# Shaping a nanobody against GemA

Our target is the regulatory protein GemA from Burkholderiales: MANHTAAIHILKTKLRLDDDAYRGLLADVVGKRSCSDMSADELLTVRGHLERLVKSYGLPVDGVTRRRRMSPEQFAAARKGLSPRERKVWALWNNLGRAGLVNDTSDRALDHYVGRQVHVSALRFCTGAQLDTLIESLKAWLGRAPK

We start from this nanobody: QVQLQESGGGLVQAGGSLRLSCAASGNSKLGLIVGWYRQAPGKERELVASILLQVITYYADSVKGRFTISRDNAKNTVYLQMNSLKPEDTAVYYCAASGGGGGFFGPGDEEAYAYWGQGTQVTVSS

Folding the sequences together gives this model.
């Protein structure tokens, strides 16, 4: 959490954003004008947005922790609070992405799949039985992939 | 509601220079990001240059070192200085501006530019 706010301020400086432009950008992205009012998810969203802008303008990202490809430790930290079954669902979903069976492996795409399969709006609302259903569905899908 | 008007186009000999201007009119200020696009007959529209606020710039490889984008907030205007022009630079040049920063991930994100000018013709003769 503290690292996201520090990274956001480094990215603000790299982009030469004055305070009005910075606050306007935050409001456009997450509806809030200060990092102190943001959830961890909102901070992550803002950070990701600013990192993409920095990269797209060819600016160096040194001094900011990058999330382009997470280390195993960073991935575990980002998944902190997920149950073992939820982590299994994510692992299978990412395997489908690597296999080319799913083009969009975002949180939103997974939640949409969850909604189609077990009729709840997001992974975090699944019961253990619903998670087991998802796990078996994803295993079956991955098992149908050509080799 | 930003209305953009390009000016400064015309006919010029190869090796010559032109300066394009893009002014926002009405009560609206230019957004965070302004870009210049160009479209030659029969080709897809391509990004030429982009500026974030007044300092951070991007240039297509084909124009680096020859074109310079700049922004004058007092005049609510963005400029494209085009030097060492080549026949290949012949195109209609469009100014485009972001509406806000939230849907914009970089200069090449054409769909995120909310406002577009009508274009100005640049013709470079041999």

However plausible they look, the structures and binding effects here are predictions, not measurements.

## The CDR2 and CDR3 loops

We begin with aspartate in place of Ile56 and tyrosine in place of Phe104, numbering sequentially along each chain. Introduced together, they greatly impair predicted binding. Ile56, in CDR2, rests against GemA's Arg16, Tyr57 and Leu59, while Phe104, in CDR3, hydrogen-bonds through its backbone to GemA's His49. The variant has no reliable pose. A charge may sit badly where hydrophobic packing was, but either swap could be responsible.

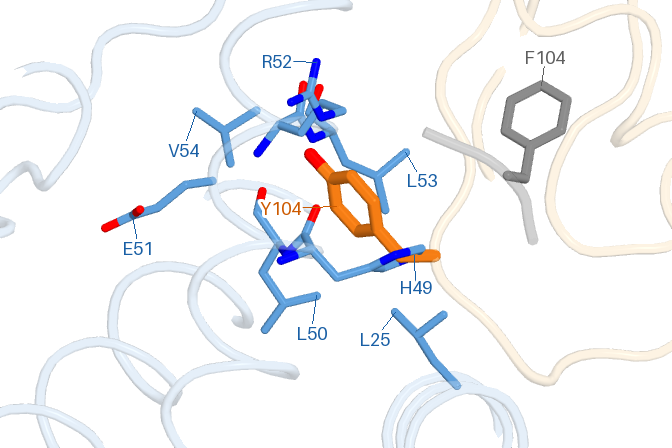
Tyrosine (orange) in place of Phe104 (gray), overlaid on the earlier pose near GemA's His49 and Leu53 (blue). Here and below, any dashes link polar atoms that lie close in one sampled model; the text follows the consensus of the predictions, so the two can differ.

Carrying glutamine in place of Tyr58, the binder is predicted to bind worse than our working design, still the starting sequence. This CDR2 ring leans on GemA's Tyr57, and without it no convincing pose emerges. Glutamine perhaps offers too little nonpolar surface.

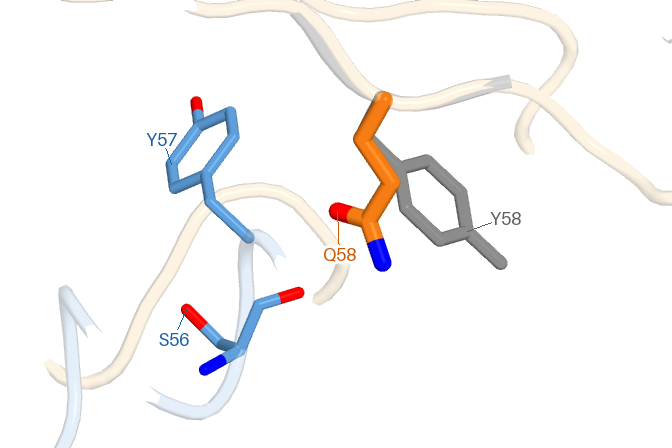
Glutamine in place of Tyr58, overlaid on the earlier pose beside GemA's Ser56 and Tyr57.

Now take phenylalanine in place of Leu52, valine in place of Ile56 and serine in place of Gly102. Modelled binding trails that of the working design. Leu52 fits against GemA's Leu15 and Tyr57, next to the patch that Ile56 covers, and Gly102 grazes GemA's Asp28, Val29 and His49. The two larger side chains might crowd the interface, though we have no dependable pose to check.

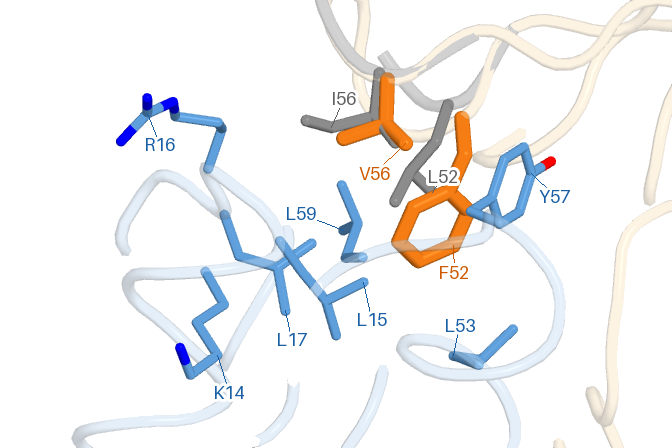
Valine in place of Ile56 and phenylalanine in place of Leu52, overlaid on the earlier pose near GemA's Leu15 and Tyr57.

What about tyrosine in place of Phe105, in CDR3? It leaves the predicted stability of the complex about the same. The ring still lies against GemA's Arg52 and now reaches His49 too, so an added contact need not bring a gain. We keep phenylalanine.

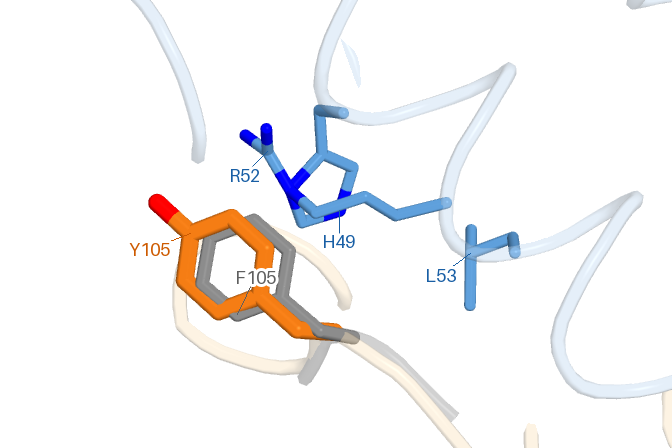
Tyrosine in place of Phe105, with GemA's His49 and Arg52.

The next step puts lysine in place of Ile56 and asparagine in place of Tyr58, and the computed verdict is destabilizing. Both original residues touch GemA's Tyr57, and the variant cannot be placed with confidence. Lost hydrophobic contact could explain this, as could a positive charge beside GemA's Arg16.

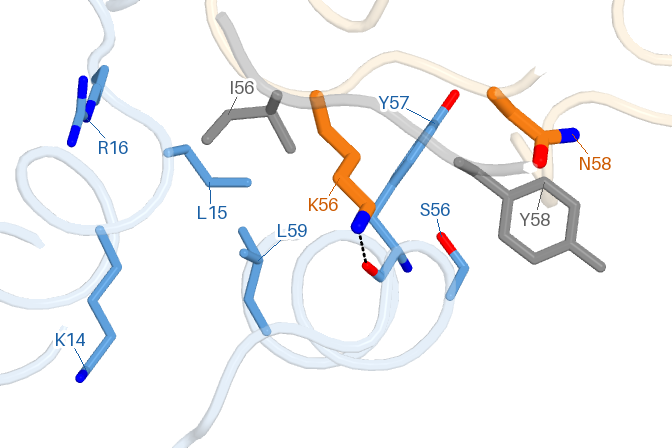
Lysine in place of Ile56 and asparagine in place of Tyr58, near GemA's Arg16 and Tyr57.

When we introduce glutamine in place of Thr57 and phenylalanine in place of Tyr58, predicted binding weakens. The binder's Thr57 only brushes GemA's Tyr57, whereas Tyr58 rests against it. Although phenylalanine preserves the ring, the pose becomes uncertain, and the contacts do not tell us why.

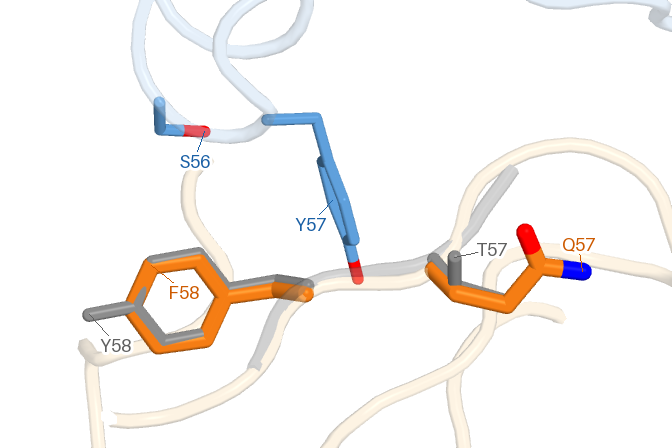
Phenylalanine in place of Tyr58 and glutamine in place of Thr57, overlaid on the earlier pose by GemA's Ser56 and Tyr57.

## Around GemA's Asp18 and Tyr57

With tryptophan in place of its own Leu53, the binder is predicted to bind better than the working design. This CDR2 leucine touches GemA's Leu17 and Ala21. Tryptophan keeps both contacts and also meets GemA's Asp18, hydrogen-bonding to it. An indole combines a broad face with an NH donor, which probably suits a nonpolar patch edged by an acid. We carry Trp53 forward.

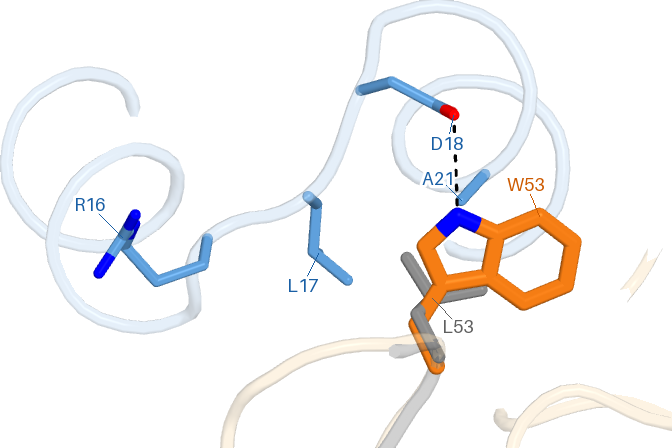
Tryptophan in place of Leu53 near GemA's Leu17, Asp18 and Ala21, with the old binder overlaid on the new pose.

To that we add valine in place of Ile56 and tyrosine in place of Phe105, and expected binding surpasses that of the working design. Valine touches the same GemA residues as isoleucine does here: Leu15, Arg16, Tyr57 and Leu59. Tyrosine stays on GemA's Arg52 but gives up a contact with Leu82 and a backbone hydrogen bond to Ser56. These contacts do not explain the gain. Tyrosine alone is neutral in the starting binder, but the background has changed, so the pair shares the credit and both stay.

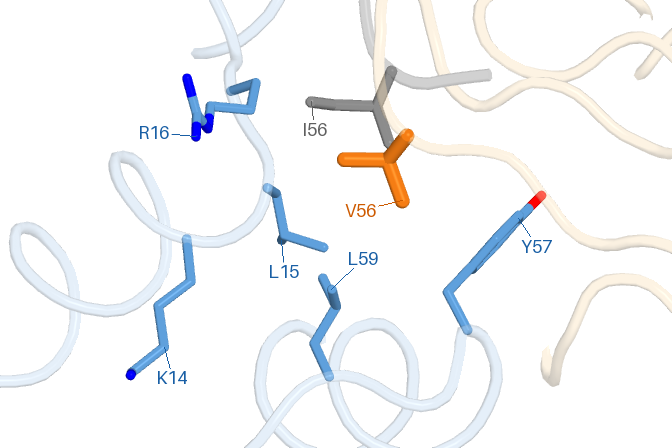
Valine in place of Ile56, among GemA's Leu15, Arg16, Tyr57 and Leu59.

Next come arginine in place of Leu32, isoleucine in place of Val56 and glycine in place of Tyr58. The predicted result is a much less stable complex. Leu32, in CDR1, meets GemA's Leu25, and the other two lie against GemA's Tyr57. No trustworthy pose remains, plausibly because we put a charge into one hydrophobic contact while stripping the side chain from another.

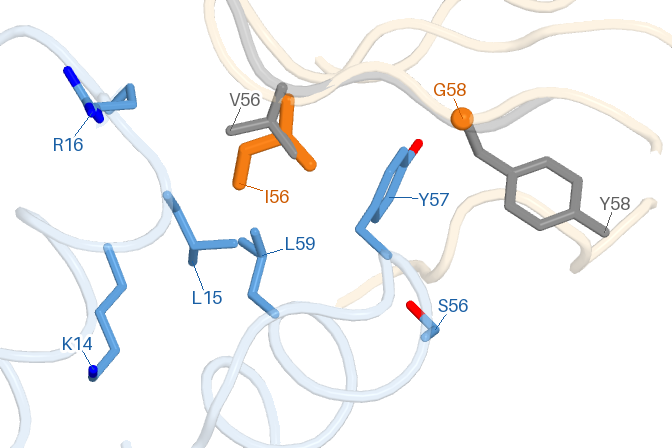
Isoleucine in place of Val56 and glycine in place of Tyr58, overlaid on the earlier pose around GemA's Tyr57.

## The CDR3 glycines and the CDR2 side chains

For tyrosine in place of Ser50, glutamate in place of Gly100 and asparagine in place of Gly102, the computed verdict is strongly destabilizing. Little Ser50, in CDR2, hydrogen-bonds to GemA's Tyr57, and both glycines skim GemA's Asp28. With no credible pose, we can only suspect crowding, or repulsion between the two acids.

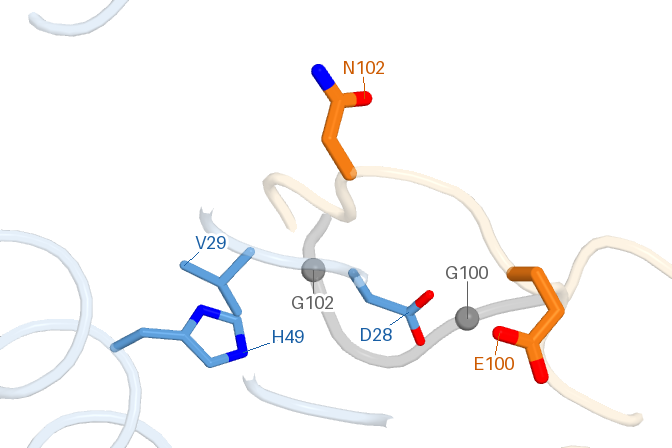
Asparagine in place of Gly102 and glutamate in place of Gly100, overlaid on the earlier pose near GemA's Asp28 and His49.

Put asparagine in place of Trp53 and lysine in place of Tyr58, and predicted binding suffers. Asparagine preserves the hydrogen bond to GemA's Asp18 but loses the packing there and on Ala21. Lysine stays against GemA's Tyr57 and adds a hydrogen bond to the backbone of Ser56. Meanwhile the binder moves, and its Gly101 loses backbone hydrogen bonds to GemA's Asp28 and His49. Notice how swaps in one loop reach into another.

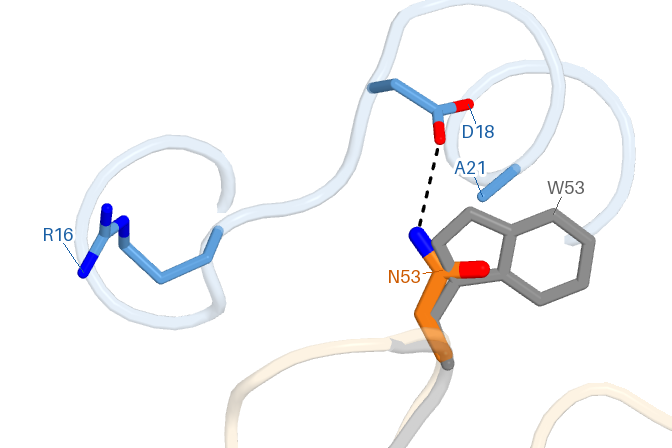
Asparagine in place of Trp53 near GemA's Asp18 and Ala21, with the old binder overlaid on the new pose.

Carrying glycine in place of Trp53, isoleucine in place of Val56 and histidine in place of Tyr58, the binder is expected to bind worse than the working design. Positions 56 and 58 keep their partners, but glycine makes no lasting contact. As the pose changes, the binder's Leu32 slides from GemA's Leu25 to Leu17. The missing indole is a likely cause, though this step does not isolate it.

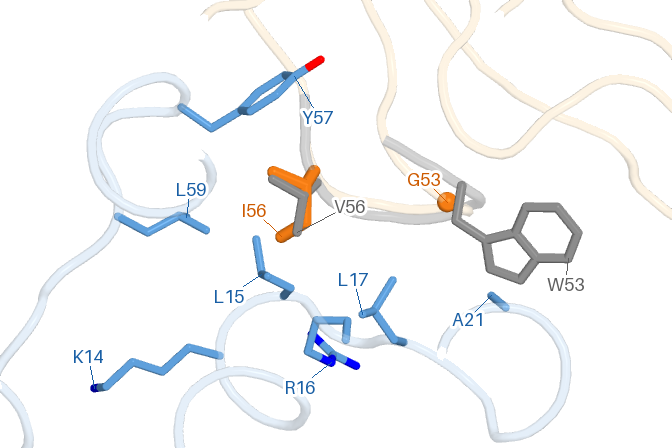
Isoleucine in place of Val56 and glycine in place of Trp53, with GemA's Leu17, Ala21 and Tyr57.

## The rim and the length of CDR3

Now consider glycine in place of Val55 and aspartate in place of Glu111. Modelled binding falls far behind that of the working design. Val55, in CDR2, touches GemA's Arg16, while Glu111, in CDR3, forms a salt bridge with GemA's Lys88 and lies against Lys139. Both swaps shorten the binder's reach, which may be why it finds no secure pose.

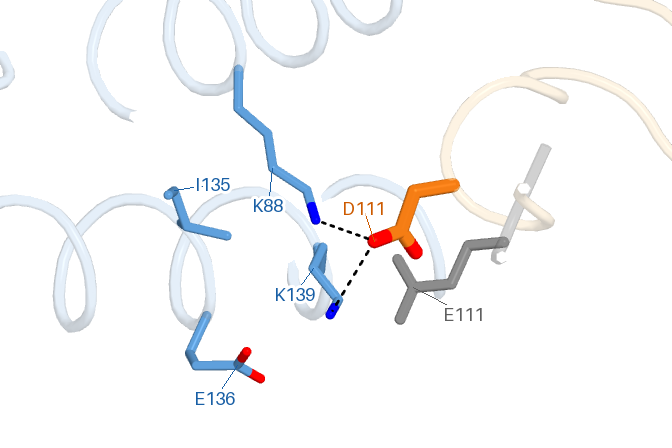
Aspartate in place of Glu111, near GemA's Lys88 and Lys139.

Threonine in place of Tyr58, alanine in place of Gly102 and phenylalanine in place of Tyr105 together destabilize the predicted complex. Threonine still meets GemA's Tyr57, and alanine only grazes Asp28. But the binder shifts, the ring at 105 leaves GemA's Arg52, and Gly101 loses its backbone hydrogen bond to GemA's His49. CDR3 seems less well seated.

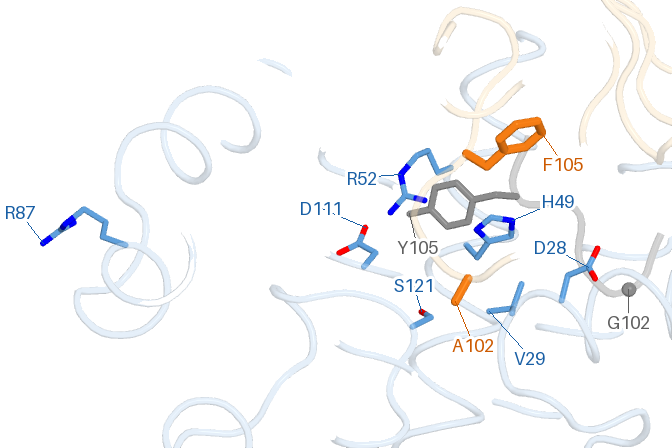
Phenylalanine in place of Tyr105 and alanine in place of Gly102, with GemA's Asp28, His49 and Arg52.

Here is a single swap, glutamate in place of Gly102, and the computed verdict is destabilizing. Neither residue makes more than glancing contact, yet the pose moves and neighbouring Gly101 loses its backbone hydrogen bonds to GemA's Asp28 and His49. Repulsion from Asp28 may contribute. Since the variants containing serine, asparagine or alanine here also fare worse, the broader inference is that the loop needs glycine's small size or flexibility.

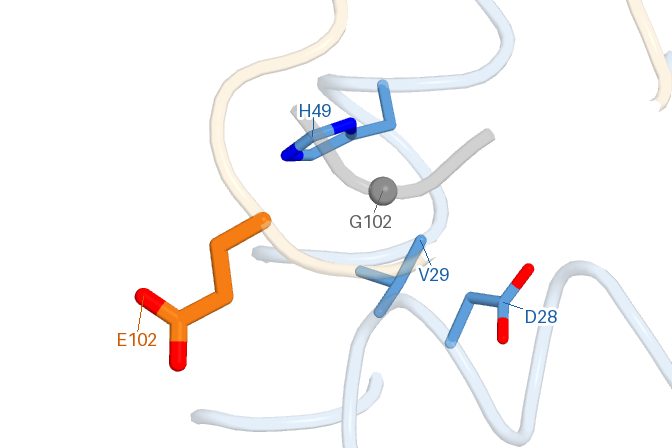
Glutamate in place of Gly102, beside GemA's Asp28, Val29 and His49.

## The loops against GemA's helices

We now introduce glycine in place of Ile33, lysine in place of Tyr58 and methionine in place of Gly101, and predicted binding improves greatly. Ile33, in CDR1, hardly reaches GemA's Leu53 and Tyr57, and glycine makes no steady contact. Lysine again lies along GemA's Tyr57 and hydrogen-bonds to the Ser56 backbone. Methionine covers GemA's Ala21, Gly24 and Asp28, keeping the backbone hydrogen bond to Asp28 but not the one to His49. Those small helix residues plausibly leave a hollow for a flexible, nonpolar side chain.

Elsewhere, the binder's Gly102 gains a backbone hydrogen bond to Asp28, and its Leu52 and Phe104 reach GemA's Leu17 and Leu53, respectively. Its Leu32 and Pro107 let go of GemA's Leu25 and Ser56. We cannot divide the credit, and all three swaps enter the working design.

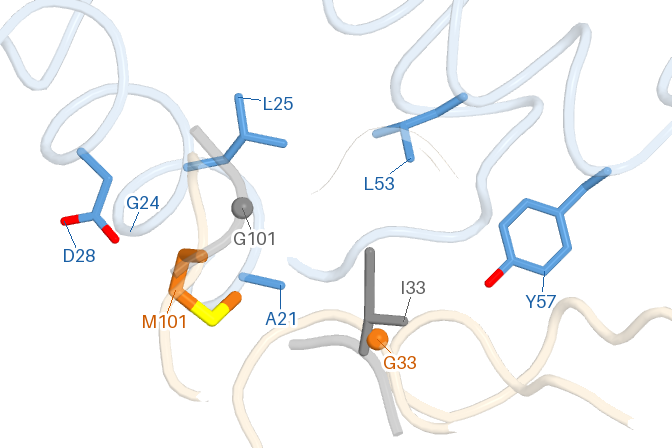
Methionine in place of Gly101 and glycine in place of Ile33, with GemA's Ala21, Gly24, Asp28 and Tyr57.

With proline in place of Trp53 and phenylalanine in place of Pro107, the binder is predicted to bind far worse than that design. We remove the indole that engages GemA's Asp18 and Ala21, and enlarge a compact CDR3 residue lying against GemA's Tyr57. Adding or removing proline may also reshape a loop, but the pose is too uncertain to say.

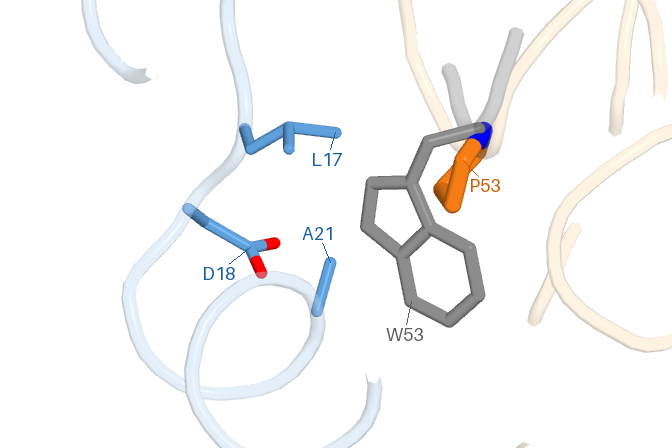
Proline in place of Trp53, overlaid on the earlier pose near GemA's Leu17, Asp18 and Ala21.

For threonine in place of Ser50, computed binding trails that of the working design. Both residues touch GemA's Tyr57 and hydrogen-bond to it. The binder's Leu52 loses GemA's Leu17, while Met101 gains contact with GemA's Leu25 and Tyr105 gains a backbone hydrogen bond to GemA's Ser56. That exchange offers no clear explanation, though the extra methyl may disturb a snug fit. We keep serine.

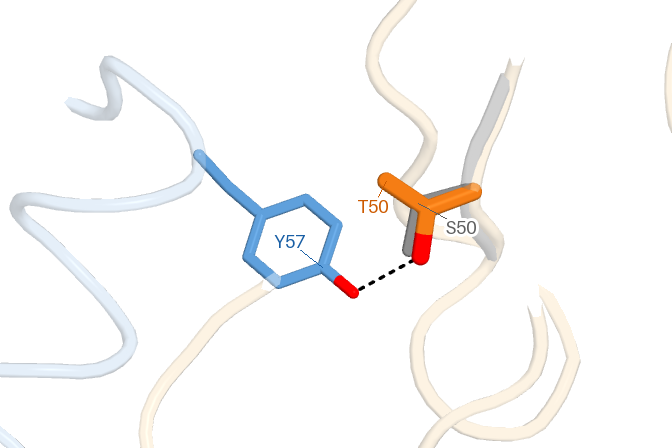
Threonine in place of Ser50 beside GemA's Tyr57, with the old binder overlaid on the new pose.

## The whole interface

Our best design carries Gly33, Trp53, Val56, Lys58, Met101 and Tyr105. It is predicted to bind far better than the start, through a confidently modelled interface.

Here is its sequence: QVQLQESGGGLVQAGGSLRLSCAASGNSKLGLGVGWYRQAPGKERELVASILWQVVTKYADSVKGRFTISRDNAKNTVYLQMNSLKPEDTAVYYCAASGGMGGFYGPGDEEAYAYWGQGTQVTVSS

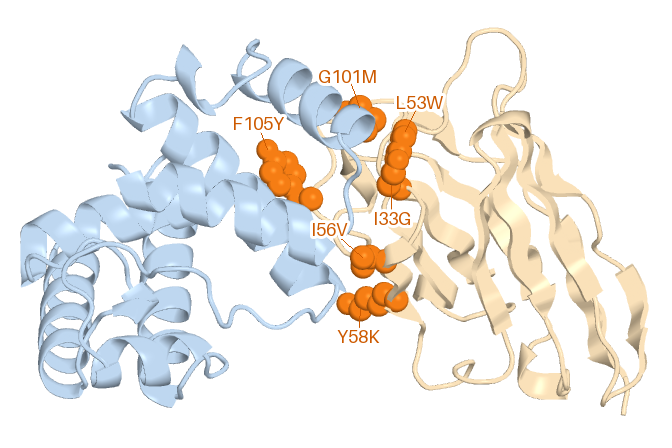
The final complex, with GemA pale blue, the binder pale orange and the side chains that differ from the start as orange spheres.

So what does GemA want from a binder? In CDR2, the predictions favor surrounding GemA's Tyr57 with a small hydrogen-bonding serine at 50 and moderately sized aliphatic residues at 52 and 56. At 53 they favor tryptophan, which both packs and hydrogen-bonds at GemA's Asp18. Position 58 takes tyrosine or, in suitable company, lysine.

In CDR3, they favor methionine at 101 against the target helix, at least alongside Gly33 and Lys58. They also favor glycine at 102 and aromatic rings at 104 and 105 near GemA's His49, Arg52 and Leu53. Mostly from combined swaps, they argue against charge at 56, acids near GemA's Asp28, extra bulk at 50 or 102, and trimming away the side chains at 53, 55 or 58.